Designing an antibody Fv against a Sphingobacterium XRE-family regulator

The target was the XRE-family helix-turn-helix domain of a DNA-binding transcriptional regulator from Sphingobacterium.

Target sequence (residues written without a prefix): MAQSQYRDQEYLVKLGNHIKAIREKKGLSQEDLAELCDVDTRQIGRIERAETNSTISILKKIADKLNINISQLLDF

Starting Fv (heavy chain H: and light chain L:, each numbered sequentially): VH: QVQLVQSGAEVKKPGASVKVSCKASGYTFTEYNMHWVRQAPGQGLEWMGYIAPEFDYTKYNEKFKGKATMTSDTSASTAYMELSSLRSDDTAVYYCARLPQPFVSGEDYWGQGTTVTVSS VL: DIVMTQSPSTLSASVGDRVTITCKASQSISTTLAWYQQKPGKAPKLLISDASTLQSGVPSRFSGSGSGTEFTLTISSLQPDDFATYFCQQYYKTPLTFGQGTKLEIK

Backbone model:
Amino acid sequence: MAQSQYRDQEYLVKLGNHIKAIREKKGLSQEDLAELCDVDTRQIGRIERAETNSTISILKKIADKLNINISQLLDF
Amino acid sequence: QVQLVQSGAEVKKPGASVKVSCKASGYTFTEYNMHWVRQAPGQGLEWMGYIAPEFDYTKYNEKFKGKATMTSDTSASTAYMELSSLRSDDTAVYYCARLPQPFVSGEDYWGQGTTVTVSS
Amino acid sequence: DIVMTQSPSTLSASVGDRVTITCKASQSISTTLAWYQQKPGKAPKLLISDASTLQSGVPSRFSGSGSGTEFTLTISSLQPDDFATYFCQQYYKTPLTFGQGTKLEIK
């Protein structure tokens, strides 16, 4: 329900770019990260392009599979 | 000084398997993908896949799924590639390599190559 | 898969010649293109990364140019050591793919 959920698009853009930078530095494609996270590749793409209001749970999974603390994922 | 040292040449019969090793030194093994590239006699280069050792994760060229199995031992800084159900057209030189990556490095390092010969 | 097409397949030239090898990609790869030299019985050796970045220790007579889908490797004045096979390789996305190679032979 879009009308019940706060969305900060500028923050989501910064988050998506930071996730992309970490993933790329670790030598992983979007498909690689999606496979590690057991999610659809399109979902990784949407997160990186800030096309979804990502849940803390999916961000935690991404951080875990990237072998970083979630605080590092949010440090931008 | 980065070095990749591969195991020695192998002669196999059809149906056998072979496991090639690639020992890395001079860098942090888990920081870079390790690629496998084959070259059949008189032919060009063909990318087989890579392993990302930090994640124990492999990406295969679809052509080699079911043929090749790539693993690594991070404590030994060694990558492995096993080829199963060998056929005569698997005869080639197999290289391990760190290849240019657009967001990591523009450098390359190659093993010396391991010749695998499959003959009846 | 991104197909890399080199031309020519074989090139005969003399010491001192200027030679150009062309590589075409089946889709844009931006500048994520490498050139390798390979001599018989040896592993390939990277000459140029990112389309135009000369690797350390590679002679300045080698140069690369291009972006998108068309790329060239140029050797401005051939030396005896330059007779080898040359490969282009895209590293834009997997599967990584090489051109079929260009054999540079002494005339």

All structures and effects on binding described here came from computational prediction, not from laboratory measurement.

1. The swap H:K59->H, in CDR-H2, raised predicted affinity. Lysine had formed salt bridges with E31, D32 and E35 on an acidic target helix, whereas histidine lay against D32 and hydrogen-bonded to it. New hydrogen bonds also joined H:Y50 to the G27 backbone and H:Q101 to the K25 backbone. A close fit may have mattered more here than complementary charge. This mutant became the working design.

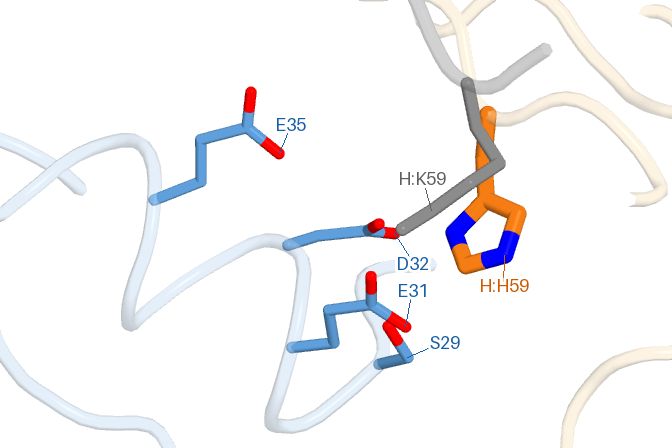
H:K59->H beside target S29, E31, D32 and E35, with the old side chain gray, the new one orange and target residues blue. Here and below, any dashes link polar atoms that lie close in one sampled model; the discussion ignores those that don't recur across predictions.

2. With H:N33->A/H:H59->K, predicted affinity fell sharply. In CDR-H1, alanine lost the asparagine's hydrogen bond to the backbone of G27, a target loop residue, and H:Y50 lost its bond there too. Lysine recovered its three salt bridges. Undoing the first swap probably explained only part of so large a fall, suggesting that H:N33 mattered as well.

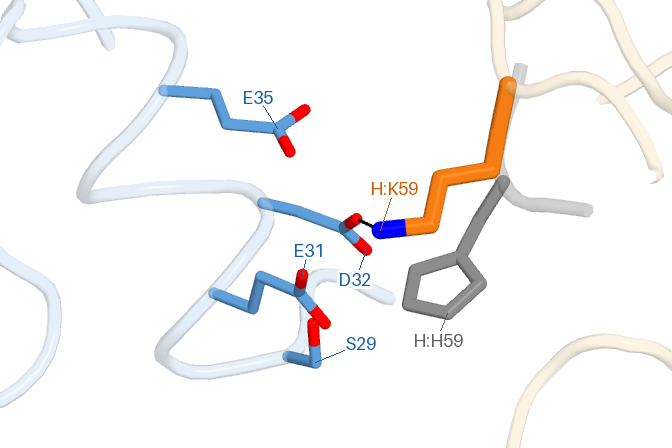
H:H59->K with target S29, E31, D32 and E35.

3. H:E54->I, in CDR-H2, lowered predicted affinity greatly. Glutamate had made a salt bridge with K26 and a hydrogen bond with N67, neither of which a hydrocarbon side chain can supply. That loss was the likely cause, although the mutant could not be placed reliably on the target.

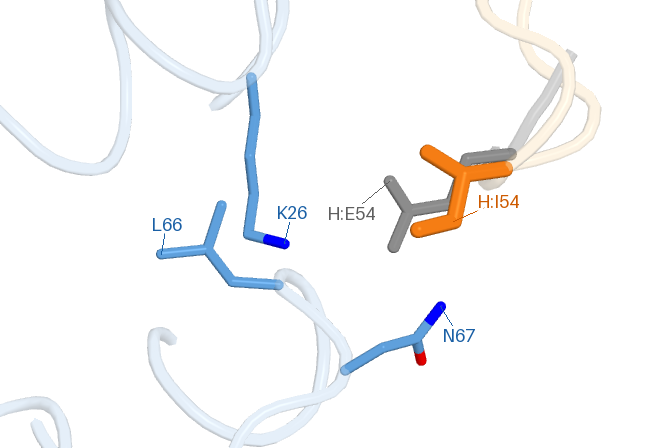
H:E54->I near target K26, L66 and N67.

4. The pair H:Y50->N/H:F103->W brought a steep fall in predicted affinity. The CDR-H2 tyrosine had hydrogen-bonded to D32 and the G27 backbone, while the CDR-H3 phenylalanine had rested on A21, E24 and K25. Asparagine may have been too short, or tryptophan too bulky, but the modelled complex was uncertain and the two effects could not be separated.

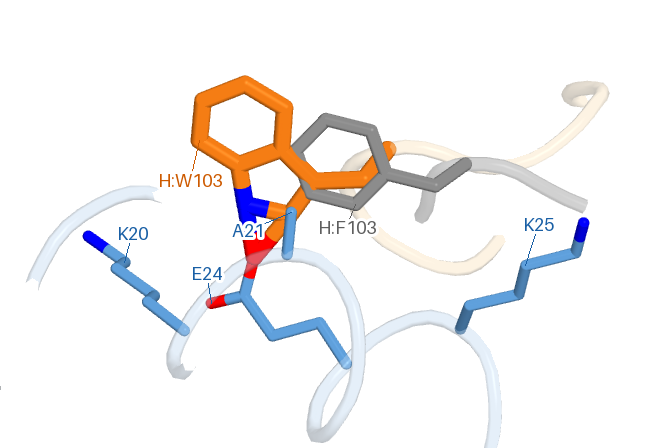
H:F103->W alongside target K20, A21, E24 and K25.

5. H:P102->A, in CDR-H3, left predicted affinity essentially unchanged. Proline had only grazed E24 and K25. Alanine made no consistent contact, while neighbouring H:Q101 gained a hydrogen bond to the E24 backbone. The proline ring seemed to contribute little, but the swap offered no advantage and was not kept.

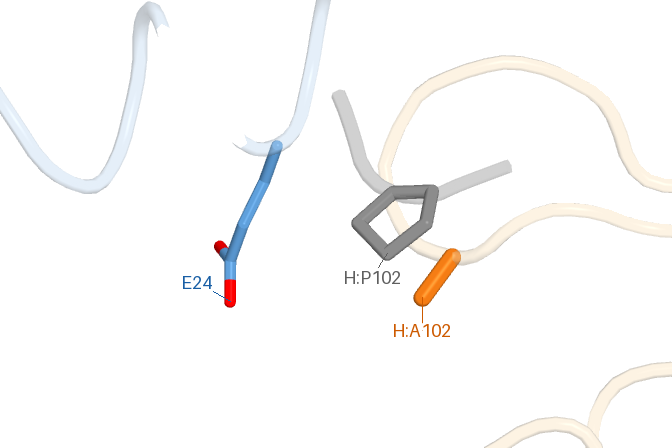
H:P102->A next to target E24.

6. After H:Y50->Q, predicted affinity fell far below that of the working design. Glutamine preserved the hydrogen bond to the G27 backbone but not the one to D32. The long, rigid tyrosine probably served by reaching both the target loop and the acidic helix, so a polar group alone was not enough.

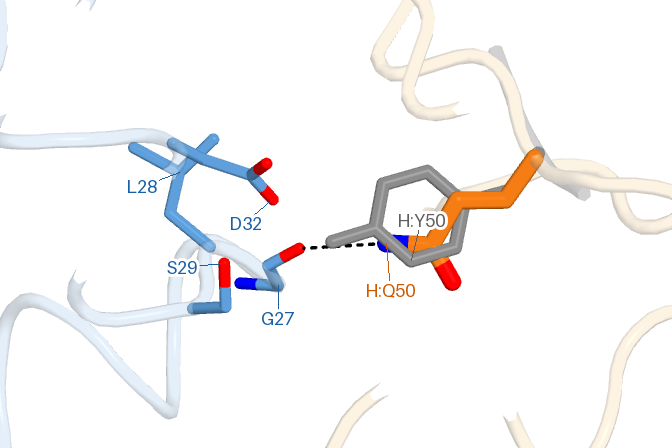
H:Y50->Q with target G27, L28, S29 and D32.

7. H:Y57->N, in CDR-H2, caused a large fall in predicted affinity. Tyrosine had lain across D32, E35 and L36, hydrogen-bonding to both acids. No dependable binding geometry emerged for the mutant, but a small polar side chain plausibly covered too little of this helix face.

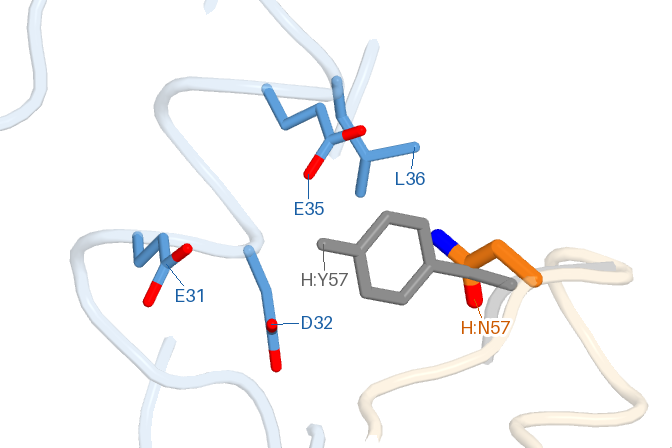
H:Y57->N, overlaid on the earlier design's pose, with target E31, D32, E35 and L36.

8. With H:Y57->L at the same position, predicted affinity rose. Leucine gave up both hydrogen bonds but still nestled against D32 and L36. Nearby, H:Y50 and H:H59 gained hydrogen bonds to S29, and H:H59 met E31, while H:F55 lost touch with N67. Together with mutant 7, this suggested that position 57 needed nonpolar bulk more than hydrogen bonding. The leucine was carried forward.

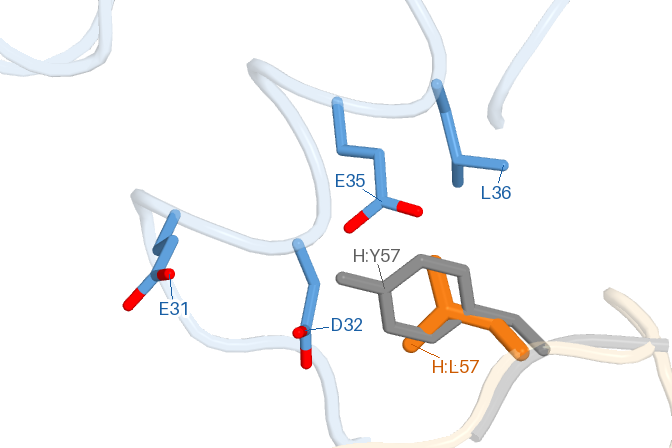
H:Y57->L beside target E31, D32, E35 and L36.

9. Combining H:N33->L/H:L57->Y made predicted affinity fall heavily. Leucine at 33 still touched G27 but could not hydrogen-bond to it, and the restored tyrosine resumed its earlier contacts. H:Y50 lost its bonds to the G27 and S29 backbones, and H:E54 its bond to N67. The fall exceeded the gain in mutant 8, hinting that nonpolar contact was a poor substitute for the asparagine's amide.

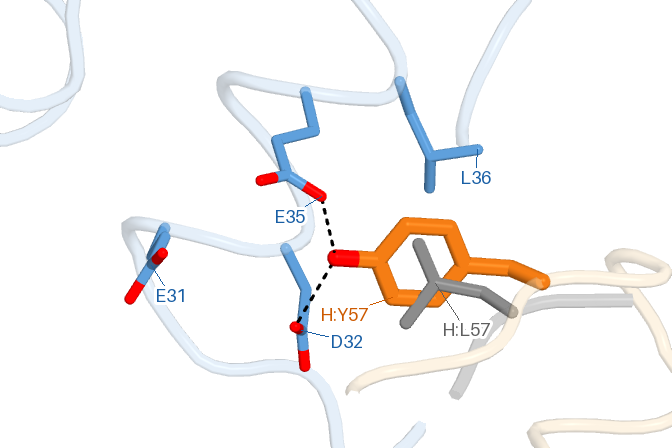
H:L57->Y with target E31, D32, E35 and L36.

10. For H:H59->K/H:V104->W, predicted affinity fell. Lysine exchanged the histidine's packing and its hydrogen bonds to S29 and D32 for a salt bridge with E31. In CDR-H3, valine had leaned on K25, whereas the larger tryptophan found no lasting contact. Either swap, or both, could have been responsible.

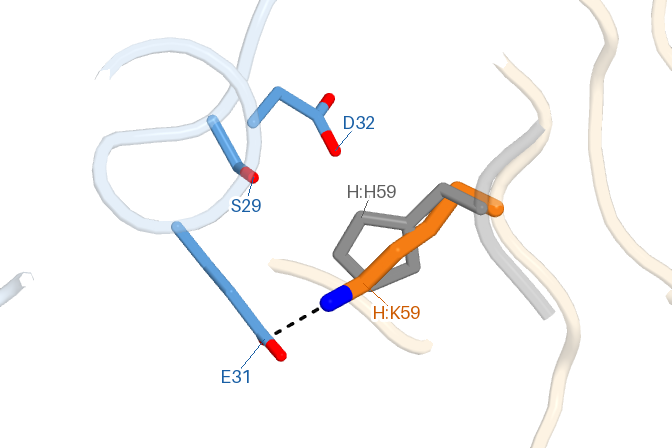
H:H59->K near target S29, E31 and D32.

11. H:N33->V/H:L57->R lowered predicted affinity. Arginine formed salt bridges with D32 and E35 and touched L28, but left L36. Valine merely brushed K26 and G27, without the asparagine's backbone bond. The hydrogen bonds from H:Y50 to D32 and from H:H59 to S29 also vanished. The new charge pairs apparently did not offset these losses, though neither swap was tested alone.

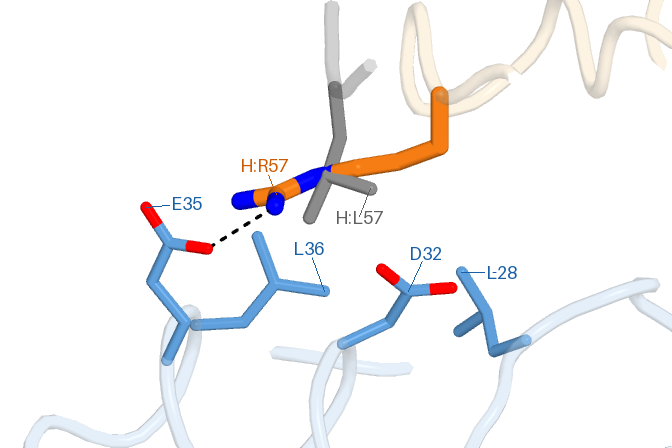
H:L57->R among target L28, D32, E35 and L36.

12. Under H:V104->I, predicted affinity held about level. Both branched hydrophobic side chains sat against K25, and the extra carbon reached no new partner. The working design kept valine.

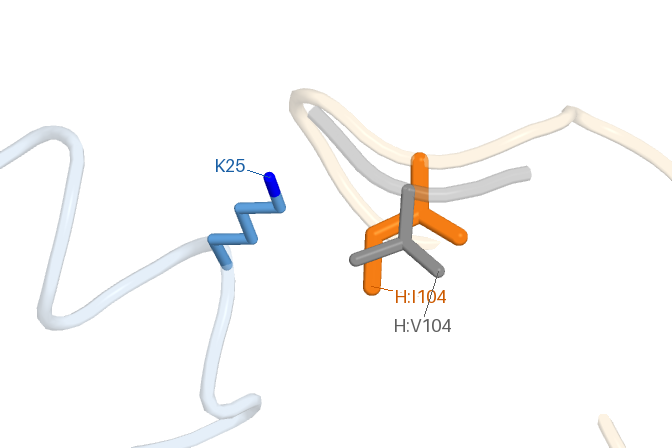
H:V104->I beside target K25.

13. The pair H:P53->I/H:F103->G raised predicted affinity. Neither proline nor isoleucine at 53, in CDR-H2, engaged the target consistently. Glycine gave up the phenylalanine's packing on A21, E24 and K25 and only skimmed K25, while H:Y50 lost its S29 bond. The contacts did not explain the rise. Altered loop flexibility was one possibility, but neither swap could be credited separately. Both entered the working design.

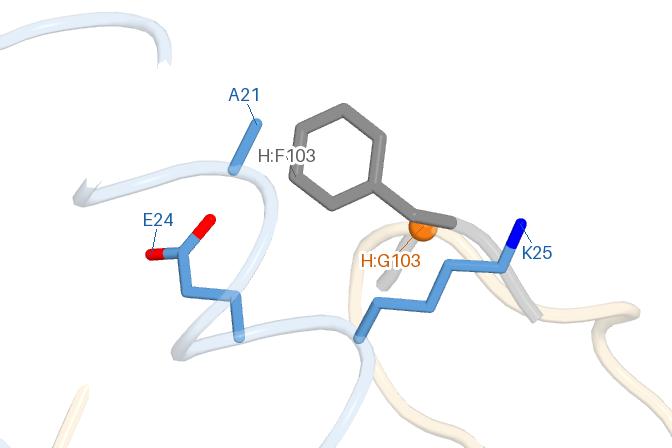
H:F103->G with target A21, E24 and K25.

14. H:F55->S, in CDR-H2, sent predicted affinity sharply down. The phenyl ring had occupied a largely hydrophobic patch formed by L28, L36, L66 and the long side chain of K26. Serine was presumably too small and polar to fill it, and the prediction settled on no trustworthy complex.

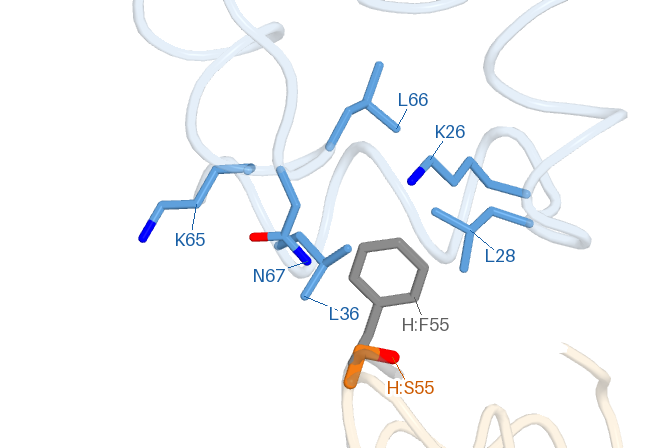
H:F55->S, overlaid on the earlier design's pose, with target K26, L28, L36, K65, L66 and N67.

15. Following H:A52->Q, also in CDR-H2, predicted affinity fell steeply. Alanine had made glancing contact with L28, and glutamine made similarly faint contact with K26, G27 and L28. These contacts gave no clear cause, though a longer polar side chain may have fitted poorly so near the target loop.

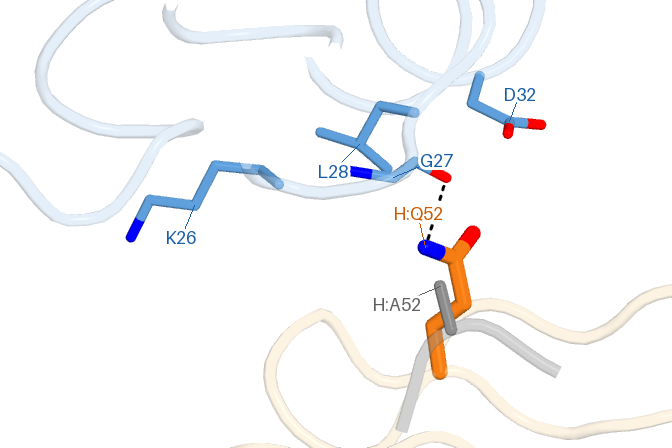
H:A52->Q near target K26, G27, L28 and D32.

16. H:L57->Y, made alone, left predicted affinity about the same. Tyrosine covered D32, E35 and L36, as leucine did in this design, and added hydrogen bonds to both acids. H:F55 regained contact with N67, while H:H59 lost its bond to S29. Leucine's earlier advantage therefore seemed to depend on the surrounding sequence. The working design was retained.

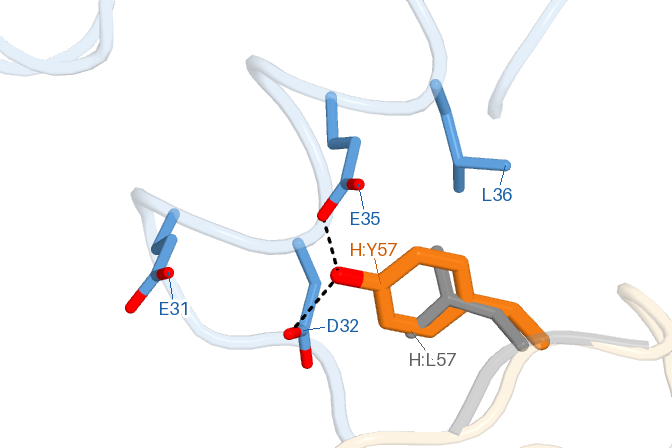
H:L57->Y alongside target E31, D32, E35 and L36.

The best design overall was mutant 13, which carried H:P53->I/H:Y57->L/H:K59->H/H:F103->G. Its predicted affinity stood far above that of the starting Fv, and its interface was modelled with confidence.

Final sequence: VH: QVQLVQSGAEVKKPGASVKVSCKASGYTFTEYNMHWVRQAPGQGLEWMGYIAIEFDLTHYNEKFKGKATMTSDTSASTAYMELSSLRSDDTAVYYCARLPQPGVSGEDYWGQGTTVTVSS VL: DIVMTQSPSTLSASVGDRVTITCKASQSISTTLAWYQQKPGKAPKLLISDASTLQSGVPSRFSGSGSGTEFTLTISSLQPDDFATYFCQQYYKTPLTFGQGTKLEIK

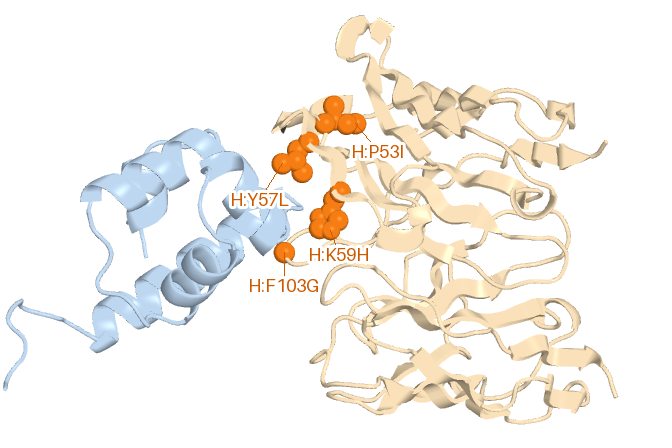
The whole final complex, with the target pale blue, the binder pale orange and side chains that differ from the start as orange spheres.

The predictions favored a heavy-chain interface centred on CDR-H2, gripping the target's G27 to S29 loop and the helices beside it. Its nonpolar part called for a large hydrophobic side chain, H:F55, against L28, L36 and L66, and for leucine or tyrosine at H:57 over D32 and L36. Its polar part called for the amide of H:N33 at the G27 backbone, the phenol of H:Y50 spanning G27 and D32, and the acid of H:E54 at K26 and N67. Histidine was preferred to lysine at H:59, despite the acidic surface opposite.

CDR-H3 appeared more forgiving. H:Q101 bonded to the K25 backbone, H:102 accepted alanine, H:104 took valine or isoleucine, and glycine at H:103 was favored together with isoleucine at H:53. The predictions argued against small polar residues at H:55 or H:57, glutamine in place of the compact H:A52, and removing the polar contacts of H:N33, H:Y50 or H:E54. Nor did they reward salt bridges to the acidic helix that came at the expense of close packing and hydrogen bonds.